Designing a minibinder for a DUF6461 domain

The binder covers a surface made largely of loops, with a few strand and helix residues, on a DUF6461 domain-containing protein from Saccharopolyspora cebuensis. This surface mixes aromatic and aliphatic side chains with polar and charged ones.

Target: MSGGGERFSWLADPQLVMWCVTFVRGVSPVEALRRLGAEPVSEKLTAGEAASQPTADEGAWMARAAELDSGWSVVVELLSWQGARPALLELASADTEVVSVFLSGSGADVFHYAAGGKVVTWFEPTMPESCGGTEPDRFAAAMQRVGLGADEEFTSGPGGALELIRQEFGIELDRHLLLDAPLVAGLVRK

Starting binder, 63 residues in three helices: MTDEEFDKKLEKVEEELYEKAKDPKIANLIAENKETALKRALPEDKALVLWFFEKLVEWVEKQ

A model of the two together, with the target as the first chain:
């Protein structure tokens, strides 16, 4: 059937460039969008539909969000990185937890965990010795368990980061949710 | 960094990338994504855009 290696094979999809997923615990998709500076619109959009939206000005685009079975909401950004802005993550994590990963496609990747209004941990999945936050080593055992940084800095960082999130937070993503399903959308302005 | 410094660094990285990329489809995709990323980037995002491209050159070199 499917093996472990196939879980993240869709990460090779060419639509996934400079993209970010941000998980916010215990809030609606609409609220998750607002916490990340995206103003909800009335229409649900697939990734392709969001990318095709005409914008009223040159500095606006769409983020999308969904409620997950785990009680978290996810915000998906393509060619967009609100969820990689530490100040925004601190605001978004007030009274809850936020986990995000920016996955560029080139290995310029960063993981953030924020809670209680502070970035608790950040690290680069492809170079985990590059890390910080109030508890920089909080996920060290989890990183070791999924093998982050075990190879020459390039190899499966995105898959490892998503597997770490699955193991530590019980959060799962699939390609259909991220790209094919019509999701609540919100407008990000430059 | 100044807009001129950023433009020079980006041009150099792009030139290196196109030189080293073996697949023209990769080069075209990079050009399209660069234009969009620059259009969306705030002034403080210039470092992130350069980081992406510098890492992409490293990735291509190792293929």
């Amino acid at each position: 059937m499917s093996g472990g290696g196939e879980r993240f094979s869709w990460l090779a999809d060419p639509q996934l460039v400079m993209w970010c997923v941000t998980f916010v615990r215990g809030v609606s998709p609409v609220e998750a969008l607002r916490r990340l500076g995206a103003e909800p619109v009335s229409e649900k959009l697939t990734a392709g539909e969001a990318a095709s939206q005409p914008t009223a000005d040159e500095g606006a685009w769409m983020a999308r969000a969904a409620e997950l079975d785990s009680g978290w909401s996810v915000v998906v950004e393509l060619l967009s990185w609100q969820g990689a802005r530490p100040a925004l993550l601190e605001l978004a994590s007030a009274d809850t937890e936020v986990v995000s990963v920016f996955l560029s496609g080139s290995g310029a990747d960063v993981f953030h965990y924020a809670a209680g209004g502070k970035v608790v941990t950040w690290f680069e999945p492809t170079m985990p010795e590059s890390c910080g936050g109030t508890e920089p080593d909080r996920f060290a055992a989890a990183m070791q368990r999924v093998g982050l940084g075990a190879d020459e800095e390039f190899t499966s960082g995105p898959g490892g980061a998503l597997e770490l999130i699955r193991q530590e937070f019980g959060i799962e993503l699939d390609r259909h949710l991220l790209l094919d399903a019509p999701l609540v959308a919100g407008l990000v302005r430059k | 960094m100044t807009d001129e410094e950023f433009d020079k660094k980006l041009e150099k990285v792009e030139e290196e990338l196109y030189e080293k990329a073996k697949d023209p489809k990769i080069a075209n995709l990079i050009a399209e994504n660069k234009e969009t990323a620059l259009k969306r980037a705030l002034p403080e995002d210039k470092a992130l855009v350069l980081w992406f491209f510098e890492k992409l050159v490293e990735w291509v070199e190792k293929q």

All structures and binding outcomes here come from computation, not measurement. Swaps are in the binder, and each variant is built from and compared with the best design so far.

1. What do N33->L in helix 2 and W59->F in helix 3 do? The variant ranks better and becomes the best design so far. L33 lies against target V17 and L79 as asparagine did, and its hydrocarbon plausibly suits them better. F59 gives up tryptophan's packing on target F154 and only grazes S106. Neither swap can be credited alone.

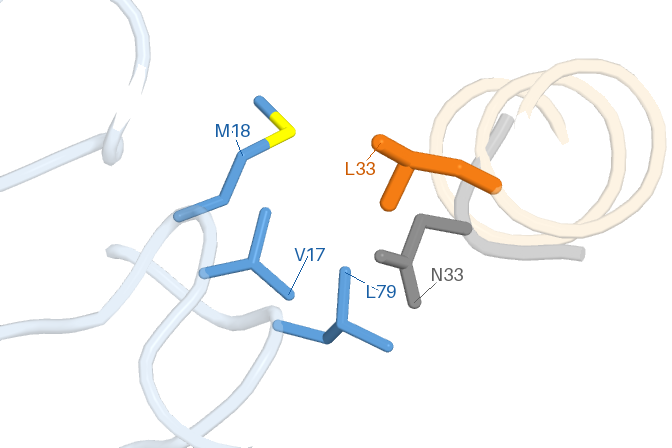
N33->L beside target V17, M18 and L79, with the old side chain gray, the new one orange and target residues blue. These views use one predicted model apiece and draw its polar contacts as dashes; a bond that most other predictions lack is treated as absent in the text.

2. How do D7->E, T36->I and L56->Q fare? The variant is predicted to bind far worse. D7, in helix 1, has no steady target contact, T36 brushes target L79, and L56 rests on target S106. The variant has no reliable pose, so the cause is unclear.

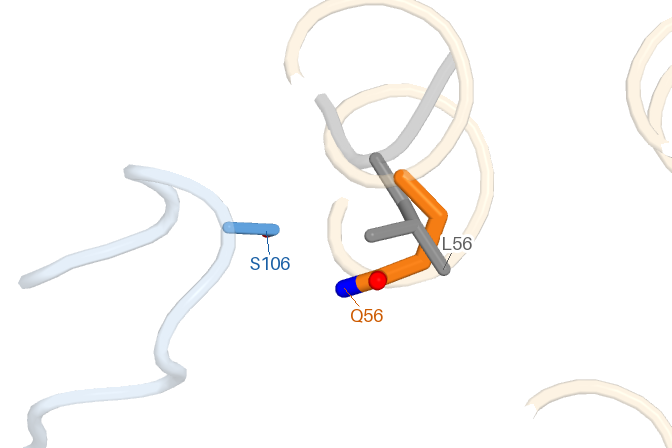
L56->Q near target S106, overlaid on the earlier pose.

3. What about L33->I, L38->I, K39->R and L56->F? The predicted effect is strongly negative, with no dependable placement. Before the swaps, L33 meets target V17 and L79, and K39's backbone hydrogen-bonds to target K190. Isoleucine branches near the backbone and may fit helix 2 less comfortably than leucine.

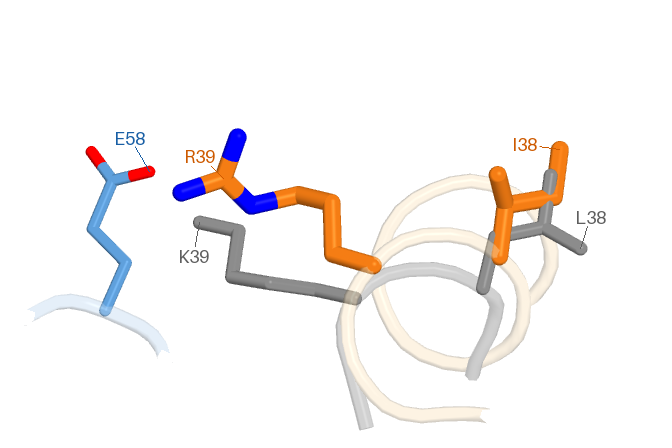
K39->R and L38->I near target E58, overlaid on the earlier pose.

4. What follows from K39->L, R40->Q, A41->P and F52->E? The variant ranks far worse and finds no convincing pose. Glutamine lacks the reach of R40, which hydrogen-bonds to the backbone of target L78 and L79. Glutamate puts a charge where F52 meets target V17 and M18, and proline constrains a loop that touches target K190. Any could contribute.

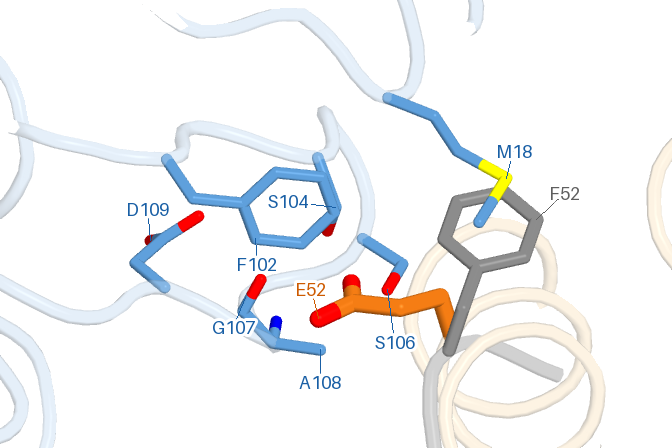
F52->E near target M18, F102 and S106, overlaid on the earlier pose.

5. What happens with R40->W, D45->I, W51->I and L56->W? A much weaker binder is expected, and its position is uncertain. Isoleucine cannot reproduce D45's salt bridge to target R85 or hydrogen bond to target W81. The R40 side chain and W51's broad ring, which covers target A108, D109 and E124, also go. These losses probably add up.

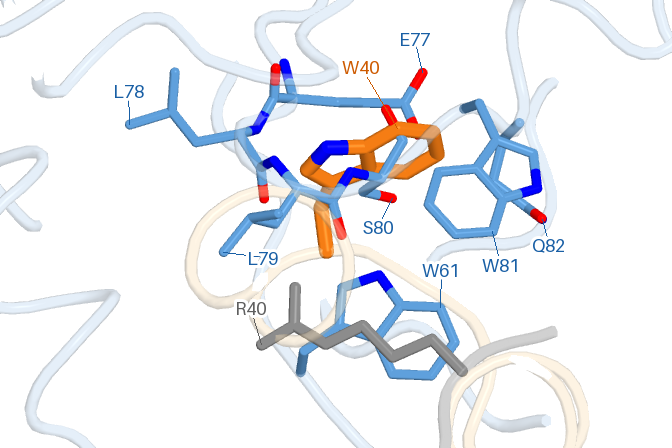
R40->W near target W61, L78 and L79, overlaid on the earlier pose.

6. How does the binder take D23->N, L42->F and F59->W? The set is predicted to destabilize the complex greatly. D23 has no steady target contact, L42 lies in a loop against target R85 and K190, and F59 skims target S106. Without a trustworthy new pose, the contacts offer no explanation.

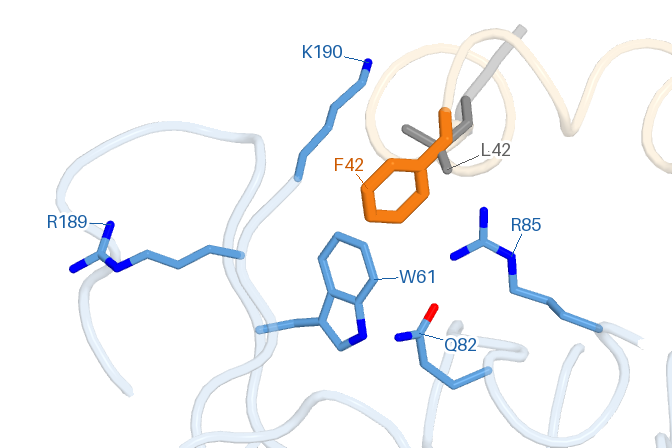
L42->F near target W61, R85 and K190.

7. What do R40->M, F52->Y and K55->L bring? The variant ranks far worse and cannot be placed with confidence. Methionine is long but cannot donate R40's hydrogen bonds. Tyrosine adds a hydroxyl near target V17 and M18, while leucine removes the charge of K55 beside target S106 to A108. The lost hydrogen bonds are one plausible cause.

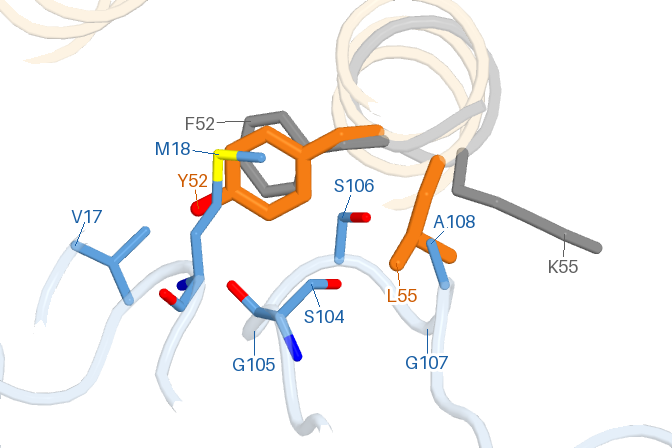
F52->Y and K55->L near target M18, S106 and A108, overlaid on the earlier pose.

8. What comes of pairing T36->I with L42->F? Predicted binding is far worse. The pose shifts, and neither new side chain holds a steady contact, whereas T36 grazed target L79 and L42 lay against target R85 and K190. Binder L33 also leaves target L79. Extra hydrophobic bulk does not guarantee extra packing.

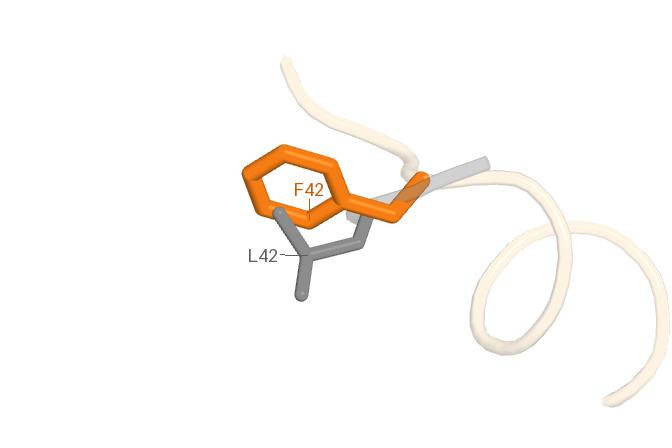
L42->F, with the old binder overlaid on the new pose and no target residue near enough to draw.

9. How do R40->H, L42->I, E44->D and L56->F turn out? Their predicted effect is heavily negative, leaving no credible pose. Histidine may be too short to reach the target backbone at L78 and L79 as R40 does. Aspartate likewise shortens E44, which only just reaches target R85.

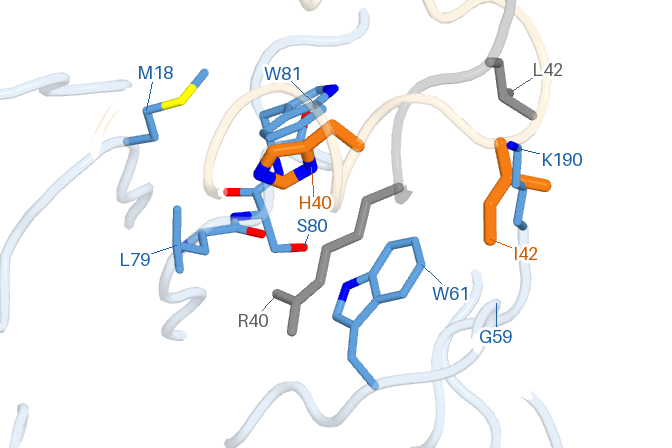
R40->H and L42->I near target W61, L79 and K190, overlaid on the earlier pose.

10. What results from T36->I, L42->F, L56->Q and E58->K? The variant is predicted to bind better, and all four swaps carry forward. I36 now packs against target L79, and F42 adds target W61 to the R85 and K190 that leucine touched. Q56 hydrogen-bonds to target S106, where leucine could only pack. Binder K58 grazes target F154, and binder E44 gains a salt bridge to target R85. The first three swaps all appeared in variants that ranked far worse, so their value seems to depend on the combination.

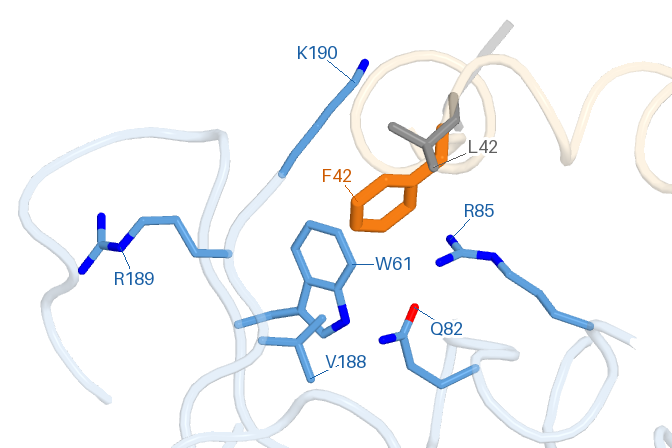
L42->F among target W61, Q82, R85 and K190.

11. What do F53->L and F59->W change? The variant ranks far worse. F59 by now touches target S106 and F154, but tryptophan keeps only S106. Binder R40 also loses its hydrogen bond to target L78 and its packing on L79. Position 53 has no steady target contact either way, though a smaller side chain might alter the binder's own packing.

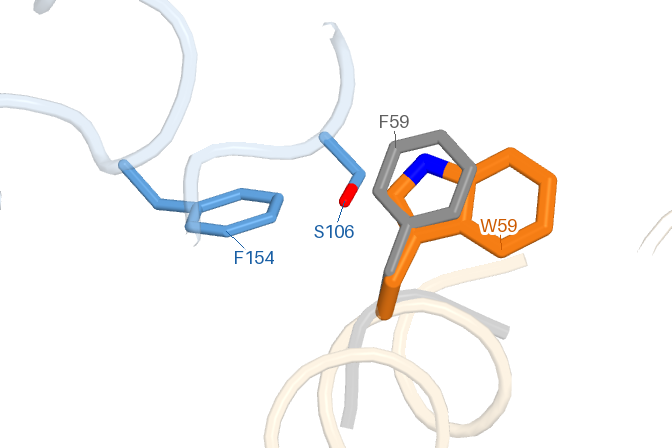
F59->W near target S106 and F154.

12. What about F52->P with K55->N? The pair is predicted to destabilize the complex severely, and no reliable pose emerges. Proline removes the ring lying against target M18 and F102 and probably disrupts helix 3. Asparagine cannot replace K55's salt bridge to target E124.

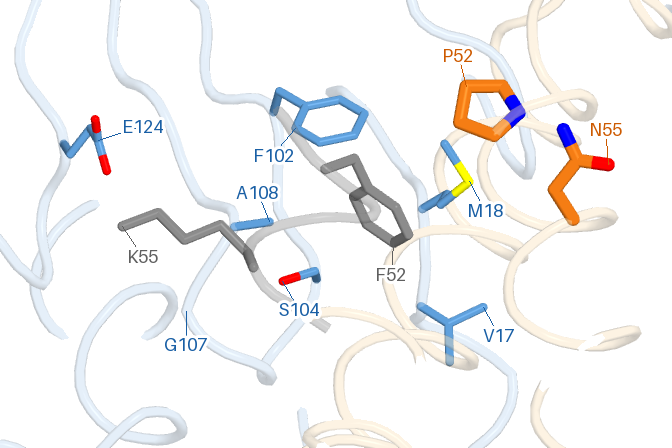
F52->P and K55->N near target M18, F102 and E124, overlaid on the earlier pose.

13. How do R40->K, L48->Y and K62->R compare? The variant is expected to be a far weaker binder. K40 keeps the hydrogen bond to target L79 but loses the one to L78. R62 loses lysine's salt bridge to target E152 and packing on F154. Y48 adds target F102 to its W81 contact, apparently without compensating. Keeping a charge need not keep its geometry.

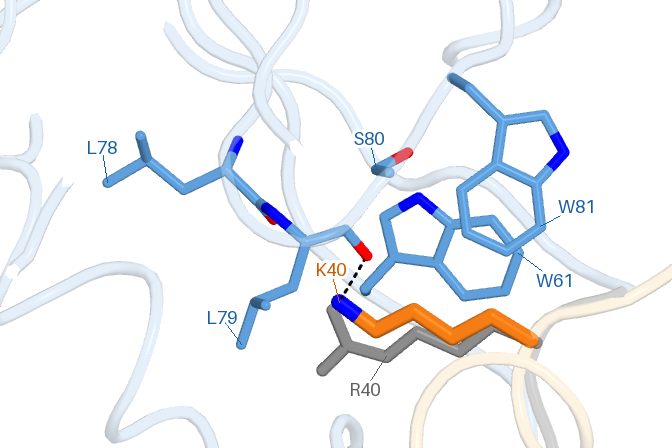
R40->K near target W61, L78 and L79.

14. What is the effect of I36->V and L38->E? The variant ranks far worse. The smaller V36 only brushes target L79 and W81, where isoleucine packed on L79. E38 retains the backbone hydrogen bond to target K190, but binder K39 loses its own, and R40 stops packing on target L79. Helix 2 appears to sit less snugly.

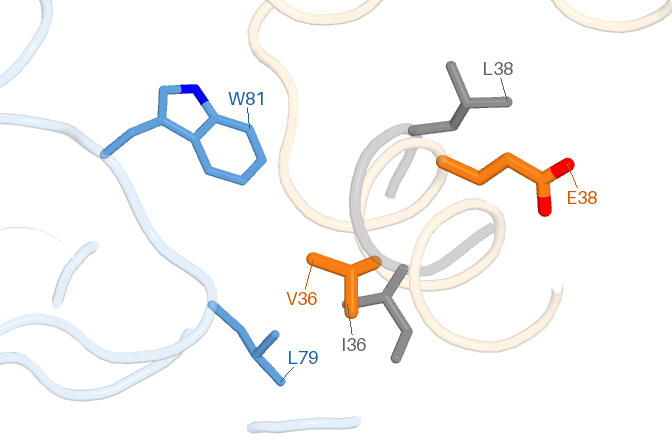
I36->V and L38->E near target L79 and W81.

15. Where do L33->E, W51->Y and F52->M lead? The predicted effect is sharply negative. E33 still touches target V17 and M18, placing a charge against nonpolar groups, which is probably costly. Y51 gains hydrogen bonds to target D109 and E124 but leaves F102, while M52 keeps target M18, F102 and A108. Binder R40 and Q56 lose hydrogen bonds to target L78 and S106, respectively.

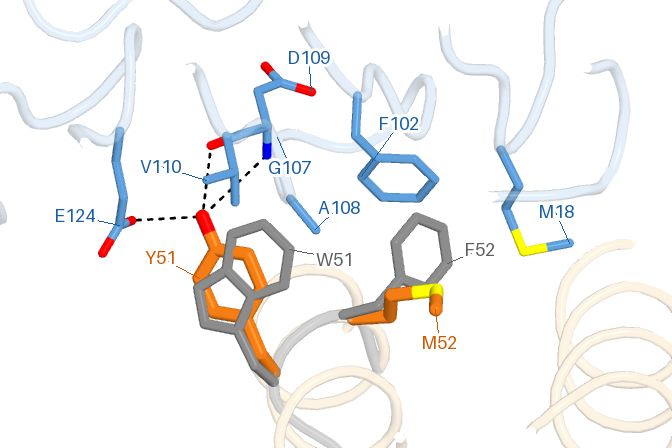
W51->Y and F52->M near target M18, F102, D109 and E124.

16. What happens with K39->H, R40->I, F42->W and W51->L? The variant is predicted to bind far worse and has no convincing placement. The swaps remove K39, which forms a salt bridge with target E58, and R40's hydrogen-bonding side chain. They also enlarge the ring beside target W61 and shrink the cover over target F102 and V110. Their separate effects are unknown.

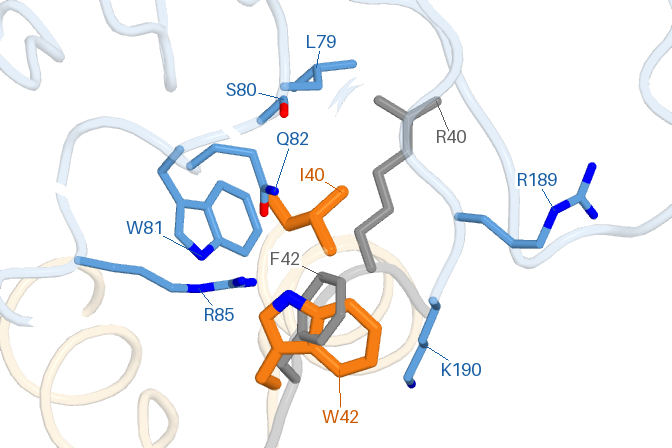
F42->W and R40->I near target L79, W81 and K190, overlaid on the earlier pose.

17. What do V13->I, D23->N and E32->K do? The variant ranks better, and all three are kept. These positions, in helix 1, a loop and helix 2, make no steady target contact before or after. Binder A37 trades target M18 for W81, but the contacts do not explain the gain. Altered internal packing or net charge might.

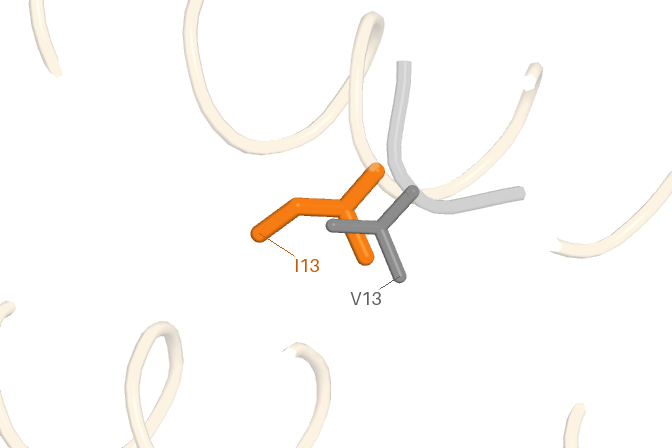
V13->I, with no target residue near enough to draw.

The best design overall combines the swaps of variants 1, 10 and 17 and ranks far better than the start, with a confidently predicted interface.

Final binder: MTDEEFDKKLEKIEEELYEKAKNPKIANLIAKLKEIALKRAFPEDKALVLWFFEKQVKFVEKQ

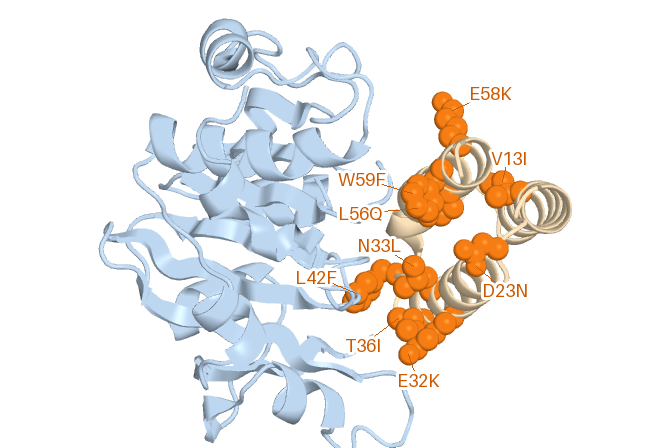
The final complex, with the target pale blue, the binder pale orange and side chains that differ from the start as orange spheres.

What does this target want? Since swaps always came in groups, each preference is an inference. Along helix 2, the predictions favor nonpolar side chains: leucine at 33 against target V17 and M18, and isoleucine at 36 against target L79. They favor arginine at 40, hydrogen-bonding to the backbone of target L78 and L79, as every variant replacing it ranks far worse. The backbone at binder 38, 39 and 41 holds target K190, and F42, in the right company, lies against target W61, R85 and K190.

Along helix 3, the predictions favor acids at 44 and 45 for target R85, leucine at 48 for target W81, and the aromatic W51 and F52 over target F102 and A108. Binder K55 pairs with target E124, Q56 offers a polar partner to target S106, and F59 and K62 meet target F154. They disfavor combinations that put charge on the nonpolar patch, proline at 41 or 52, smaller side chains at 51, or tryptophan back at 59.